The target is a DUF1934 domain-containing protein from Streptococcus sanguinis.

Target sequence: MAKIKIISLDDTDNIIIQIGDKKLEAMISVALYNLKEGEEYDAELTFYMFGDFKLQLAANERYDITHIENYSYAITGKMIDSETIDVGFSISSEWLADYSYLVGQYVTCKLDRLEVNFL

Starting minibinder sequence: MSEARMLLNEAVRLFREAVERGDEEFVEETHPELVSLIPGPFRGRRDVPGLAALIARFRAQLAQ

Modelled complex:
Amino acid sequence: MAKIKIISLDDTDNIIIQIGDKKLEAMISVALYNLKEGEEYDAELTFYMFGDFKLQLAANERYDITHIENYSYAITGKMIDSETIDVGFSISSEWLADYSYLVGQYVTCKLDRLEVNFL
Amino acid sequence: MSEARMLLNEAVRLFREAVERGDEEFVEETHPELVSLIPGPFRGRRDVPGLAALIARFRAQLAQ
């Protein structure tokens, strides 16, 4: 979970959110209630992969999230459990399940599509 | 779209309808059950039989 502010909503699943000083473009995966621009919510950040997922040890112990294009990002952070990477906030996914041997280490990967759940 | 994802979308739609109808006790009881079936950290994989059962409960409630 992370506290986020909704910056932009449209009639689709596209959303722009703010976490701290960062603005992120994402796609809504599940929303159990109506959302309003400018309001703050507890949200779950996750991701979806169109292709194969690859998680690697990071060269540096740092937190970073860098926009590539559309909803795609390159991230670096600490894998804090078998489903979660901390990049200054938590990003969680079932795609991490096969990489539990990397828990406790700094890792890097490319996400095809950042997604958000409002539960 | 997978069968599990289609059932999740339907369950969410029905749950939101119950919220809009003001079924507060039903919503409070079923919210954690629905959340447990959404993919994410610490929740495990989506369960097709579980989603189908929850959808049936939602439909029964909303038909009243």

All structures and outcomes here are computed predictions, with no experimental test behind them.

If Arg16Ser were the only change to the starting binder, would binding remain the same?

Prediction: No, it would fall sharply. In the parent, meaning the best design so far, Arg16 on helix 1 hydrogen-bonds to the target's Ala31 backbone and Asn34 and rests against its Leu32. Serine is probably too short to do the same, and the variant cannot be placed reliably on the target.

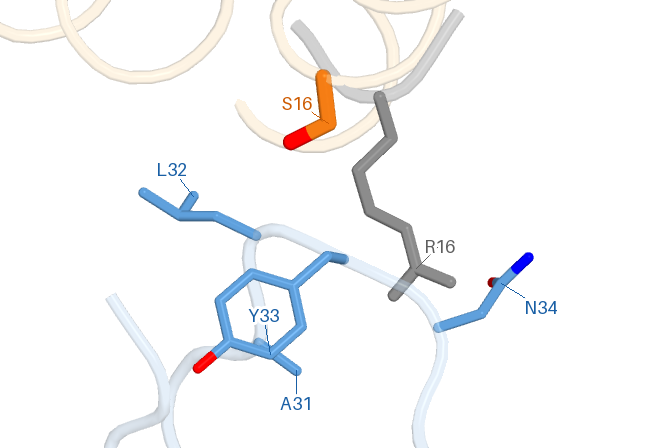
Arg16Ser overlaid on the parent's pose, with the old side chain gray, the new one orange and target residues Ala31 to Asn34 blue. In every panel, a dashed line is a polar contact in that particular model; a bond that most other predictions lack is treated as absent in the text.

Would Pro41Tyr make the binder hold the target any differently?

Prediction: Yes, far more weakly. Pro41, in the binder's loop, sits against target Glu44 and Ser92. No dependable binding mode emerges with tyrosine, which may be too bulky or lack the backbone restraint of proline.

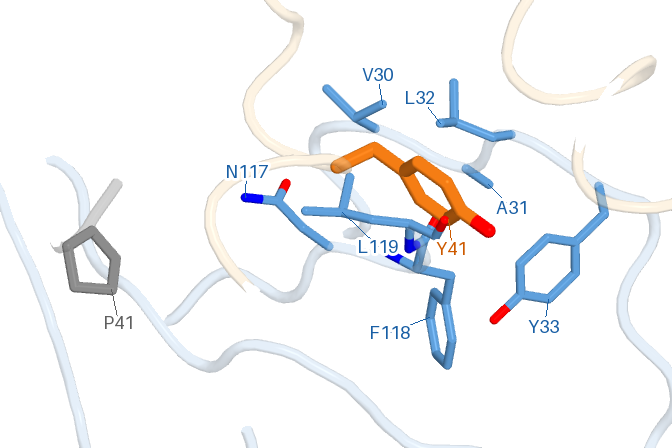
Pro41Tyr overlaid on the parent's pose, with target Val30 to Tyr33 and Asn117 to Leu119.

Could Arg16Phe + Gly44Arg boost affinity for the target?

Prediction: No, it likely cuts binding severely, and the complex becomes uncertain. Phenylalanine cannot make Arg16's side-chain hydrogen bonds, while the binder's loop residue Gly44 has no steady target contact to lose. Either swap could contribute.

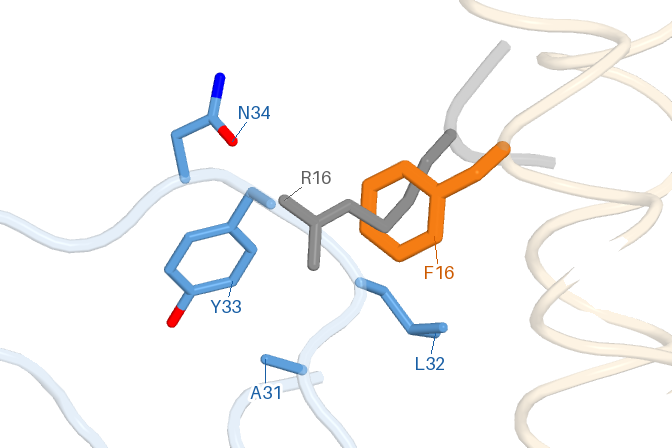
Arg16Phe with target Ala31, Leu32, Tyr33 and Asn34.

Does Phe15Tyr damage binding to the target?

Prediction: It doesn't; binding improves, and this variant becomes the parent. Both rings lie against target Leu32 from helix 1. Tyrosine preserves that nonpolar contact, but its hydroxyl finds no target partner, so the contacts leave the gain unexplained.

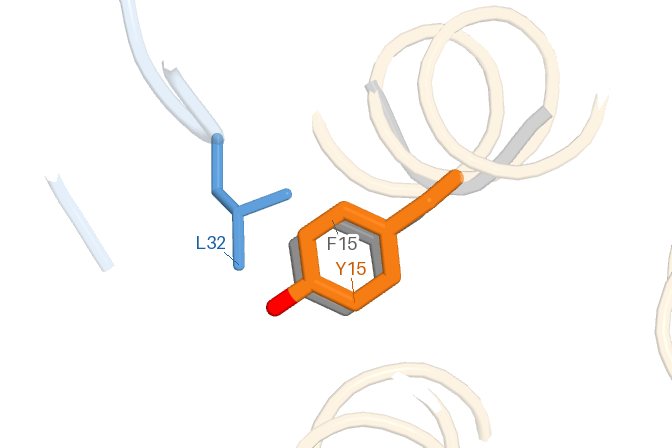
Phe15Tyr with target Leu32.

Does Phe42Tyr reduce binding to the target?

Prediction: Yes, it reduces it. The binder's loop residue Phe42 lies against target Asp81 and Glu83, with a backbone hydrogen bond to the latter. Tyrosine only grazes the pair and loses that bond, and binder Pro41 parts from target Glu44. The longer side chain may displace the loop.

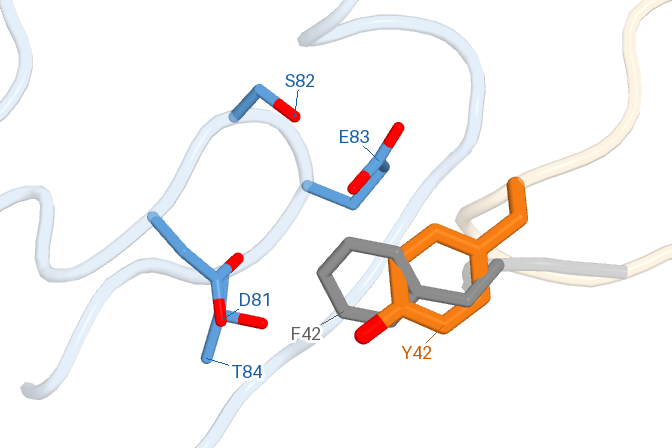
Phe42Tyr with target Asp81, Ser82, Glu83 and Thr84.

What's the binding verdict on Leu8Asp?

Prediction: Unfavorable, with much weaker binding and no reliable placement. Leu8 on helix 1 only brushes target Val30. Aspartate may put a charge in nonpolar surroundings or destabilize the binder's helix.

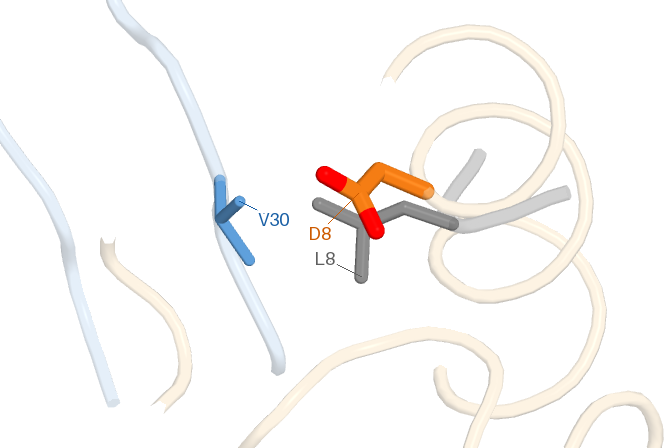
Leu8Asp overlaid on the parent's pose, with target Val30.

If Phe42His were the only difference from the parent, would binding remain the same?

Prediction: No, it would increase, and His42 joins Tyr15 in the parent. Histidine keeps the backbone hydrogen bond to target Glu83 and adds a hydrogen bond to target Asp81. A compact ring that can donate such bonds plausibly suits this acidic patch.

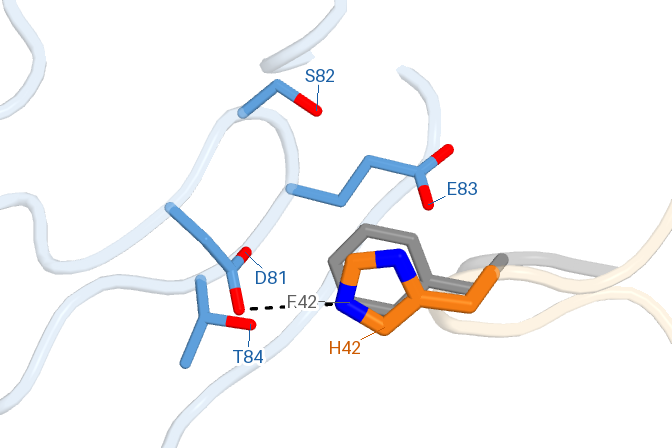
Phe42His with target Asp81, Ser82, Glu83 and Thr84.

Would His31Arg + His42Leu bind any differently from the parent?

Prediction: Yes, much more weakly. On helix 2, Arg31 retains histidine's hydrogen bond to the target's Leu119 backbone, but binder Leu34 and Val35 lose their packing against target Leu32 and Leu119, respectively. Leu42 keeps the backbone bond to target Glu83 but gives up the bond to Asp81. The two swaps' effects cannot be separated.

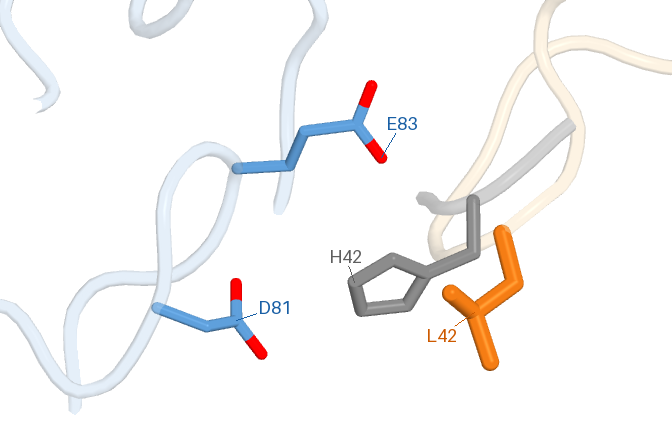
His42Leu with target Asp81 and Glu83.

Could Pro41His strengthen binding?

Prediction: No, it likely weakens it greatly. As with tyrosine, replacing the proline that fits against target Glu44 and Ser92 leaves no trustworthy complex. An aromatic ring seems a poor substitute for this small, rigid loop residue.

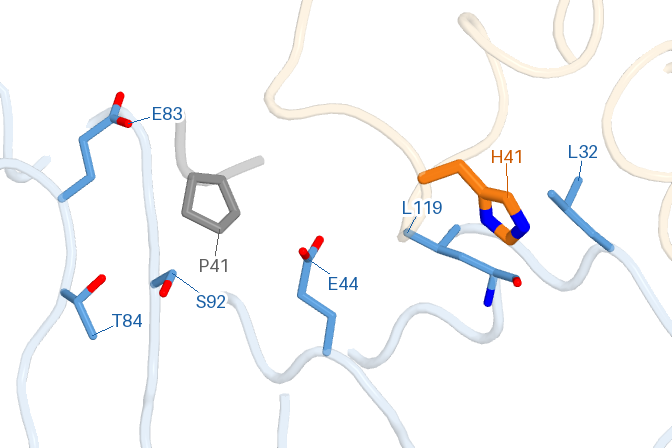
Pro41His overlaid on the parent's pose, with target residues including Glu44, Glu83 and Ser92.

Is Val35Phe harmful to binding?

Prediction: It is; binding suffers. Either side chain reaches from helix 2 to target Leu119, so the contacts offer no clear explanation. The larger ring may simply fit less comfortably.

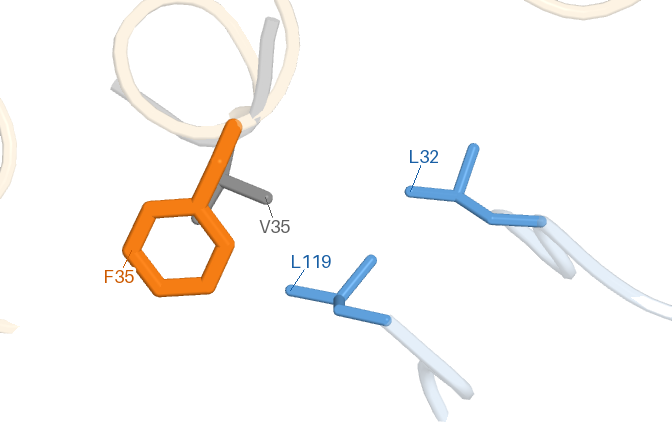
Val35Phe with target Leu32 and Leu119.

Does Pro39Ser + His42Phe lower affinity?

Prediction: Yes, it lowers it. In the binder's loop, Pro39 skims target Glu44, Glu94 and Asn117, whereas Ser39 hydrogen-bonds to Glu44. Phe42 loses the bonds to target Asp81 and Glu83 and only grazes Glu94, while binder Pro41 leaves both its partners. Binder Arg16 gains contact with target Tyr33, and binder Arg43 a salt bridge to target Glu83, but these apparently do not compensate.

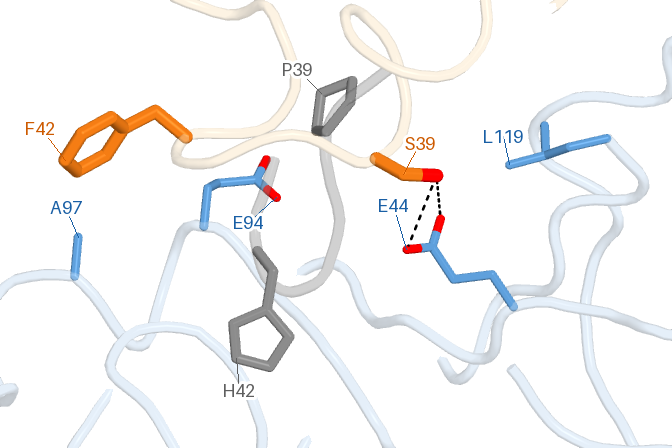
Pro39Ser + His42Phe with the parent overlaid on the new pose, showing target Glu44, Glu94, Ala97 and Leu119.

What's the verdict on Glu3Tyr + Ile38Val?

Prediction: Favorable, with stronger binding, so both swaps pass into the parent. Position 3 on helix 1 has no lasting target contact before or after. In the loop, the smaller Val38 keeps isoleucine's nonpolar contacts with target Val30 and Leu119. Binder His42 gains a hydrogen bond to target Glu83, while binder Val12 loses contact with target Val30. The loop may settle better, but neither swap can be credited alone.

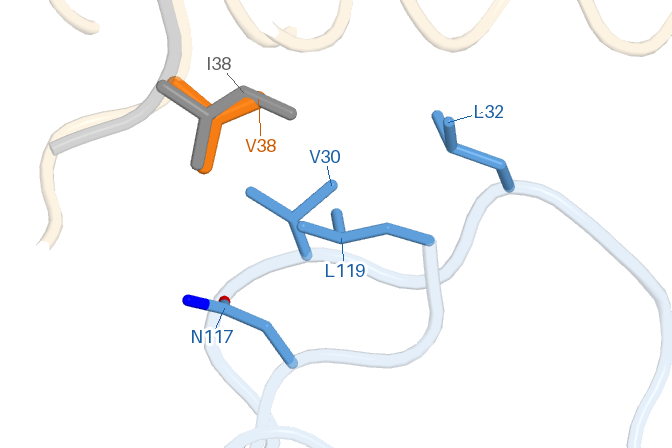
Ile38Val with target Val30, Leu32, Asn117 and Leu119.

If His42Phe alone separated a variant from this parent, would binding stay the same?

Prediction: No, it would decrease. His42 now rests against target Glu83 and hydrogen-bonds to it through both backbone and side chain. Phenylalanine keeps the backbone bond and leans on target Asp81, so the missing side-chain bond is a likely cause.

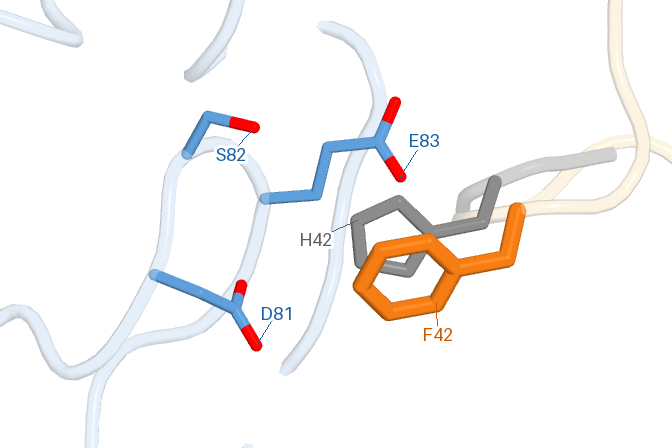
His42Phe with target Asp81, Ser82 and Glu83.

Would Gln61Arg make the binder engage the target any differently?

Prediction: No, binding is essentially unchanged, and the swap is not kept. Neither residue makes steady target contact from helix 3. Binder His42 loses its side-chain bond to target Glu83, which suggests that this bond alone does not explain histidine's advantage.

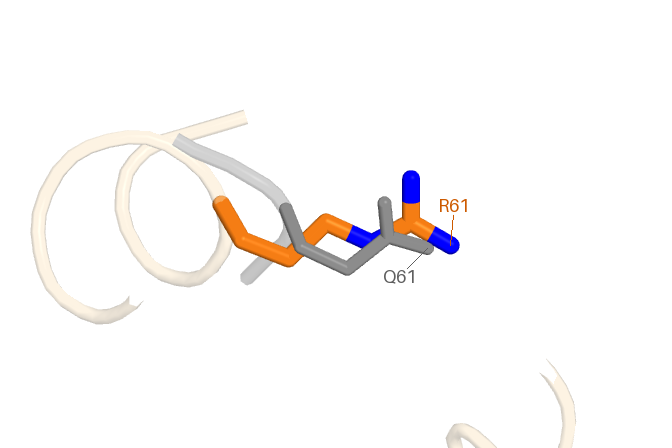
Gln61Arg, with no target residue near enough to draw.

Could Pro41Val boost affinity?

Prediction: No, it likely reduces it. Valine loses proline's contacts with target Glu44 and Ser92, and the binder shifts. Its Val38 leaves target Leu119 and its His42 trades the bonds to target Glu83 for contact with Tyr48, while its Pro39 settles against target Glu94. Since even a small replacement costs something, proline's backbone shape probably matters.

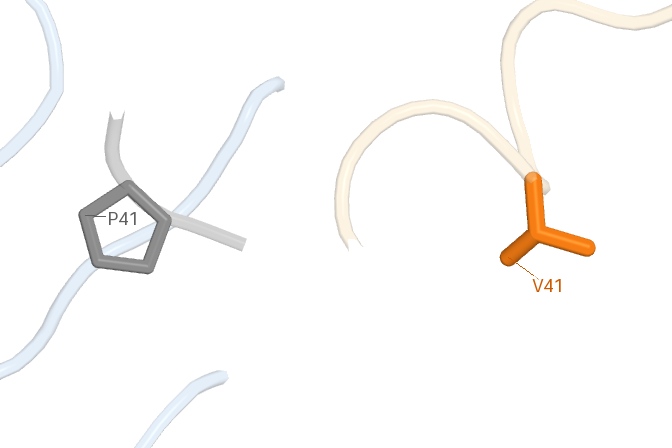
Pro41Val with the parent overlaid on the new pose and no target residue near enough to draw.

Does Val19Tyr + His42Phe damage binding?

Prediction: It does; binding suffers badly, with no convincing bound arrangement. Val19 on helix 1 has no stable target contact, and His42Phe removes a hydrogen-bond donor beside target Glu83. His42Phe alone costs less, so the bulky Tyr19 probably adds to the harm.

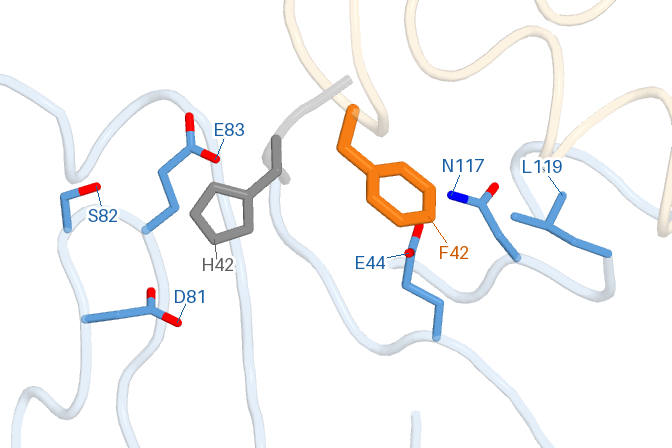
His42Phe overlaid on the parent's pose, with target residues including Asp81, Ser82 and Glu83.

Does Val38Gln weaken binding?

Prediction: Yes, by a wide margin. Valine nestles against target Val30 and Leu119, whereas glutamine only brushes target Glu44, Asn117 and Leu119. The binder shifts: its Pro41 moves from target Glu44 and Ser92 to Glu94 and Trp95, and its His42 loses the backbone bond to target Glu83. A polar amide seems unable to anchor the loop on this greasy patch.

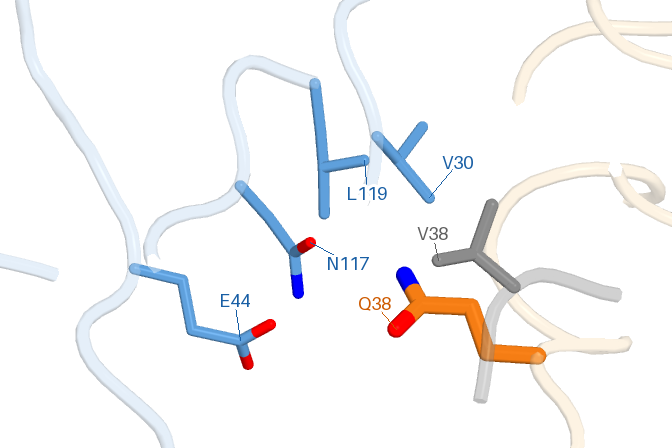
Val38Gln with target Val30, Glu44, Asn117 and Leu119.

What's the binding verdict on His42Phe + Phe58Leu?

Prediction: Unfavorable, with far weaker binding and an uncertain complex. The loss exceeds that from replacing His42 beside target Glu83 alone. Phe58 on helix 3 has no steady target contact, so shrinking it may disturb the binder's own fold.

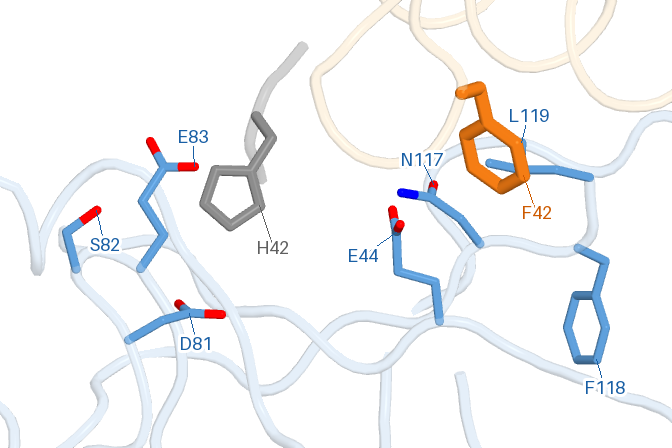
His42Phe overlaid on the parent's pose, with target Glu44, Asp81 to Glu83 and Asn117 to Leu119.

If Gly40Glu + His42Phe were the only changes to the parent, would binding remain the same?

Prediction: No, it would drop steeply, further than with His42Phe alone, leaving no reliable placement. The binder's Gly40 lightly touches target Glu44. Glutamate could repel that residue or strain the loop, compounding the loss of histidine beside target Glu83.

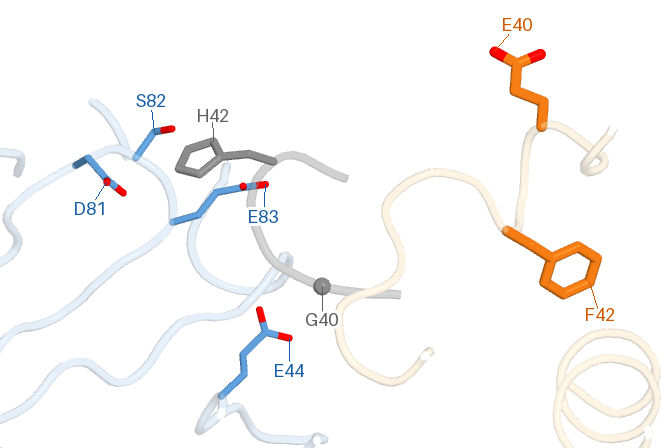
Gly40Glu + His42Phe overlaid on the parent's pose, with target Glu44, Asp81, Ser82 and Glu83.

The best design overall carries Glu3Tyr + Phe15Tyr + Ile38Val + Phe42His. It is predicted to bind far better than the starting design, and its interface is modelled with confidence.

Final sequence: MSYARMLLNEAVRLYREAVERGDEEFVEETHPELVSLVPGPHRGRRDVPGLAALIARFRAQLAQ

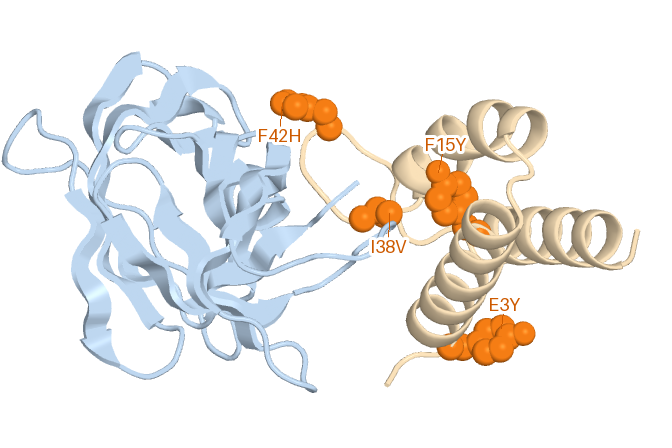
The whole final complex, with the target pale blue, the binder pale orange and side chains that differ from the start as orange spheres.

The predictions favor a binder that covers the target's nonpolar residues and surrounds them with polar contacts. Binder Val12, Tyr15 and Leu34 gather on target Leu32, with tyrosine preferred to phenylalanine at 15. Modest nonpolar side chains suit binder positions 35 and 38, where both valines meet target Leu119 and Val38 also meets target Val30. Binder position 16 favors a long hydrogen-bond donor, arginine, spanning target Ala31 to Asn34. Binder Arg5 and His31 add hydrogen bonds to target Ser29 and Leu119, respectively, though neither is varied alone.

Facing the target's acidic residues, the predictions favor a binder loop with rigid Pro41 against target Glu44 and Ser92, and compact, polar His42 beside target Glu83. The binder's unvaried Arg43 adds a salt bridge to target Glu44. In the binder, they disfavor replacing Arg16 or Pro41, as well as aspartate at 8, phenylalanine at 35, glutamine at 38 and larger rings at 42. Tyr19, Glu40 and Leu58 also look unfavorable, although each appears only alongside His42Phe.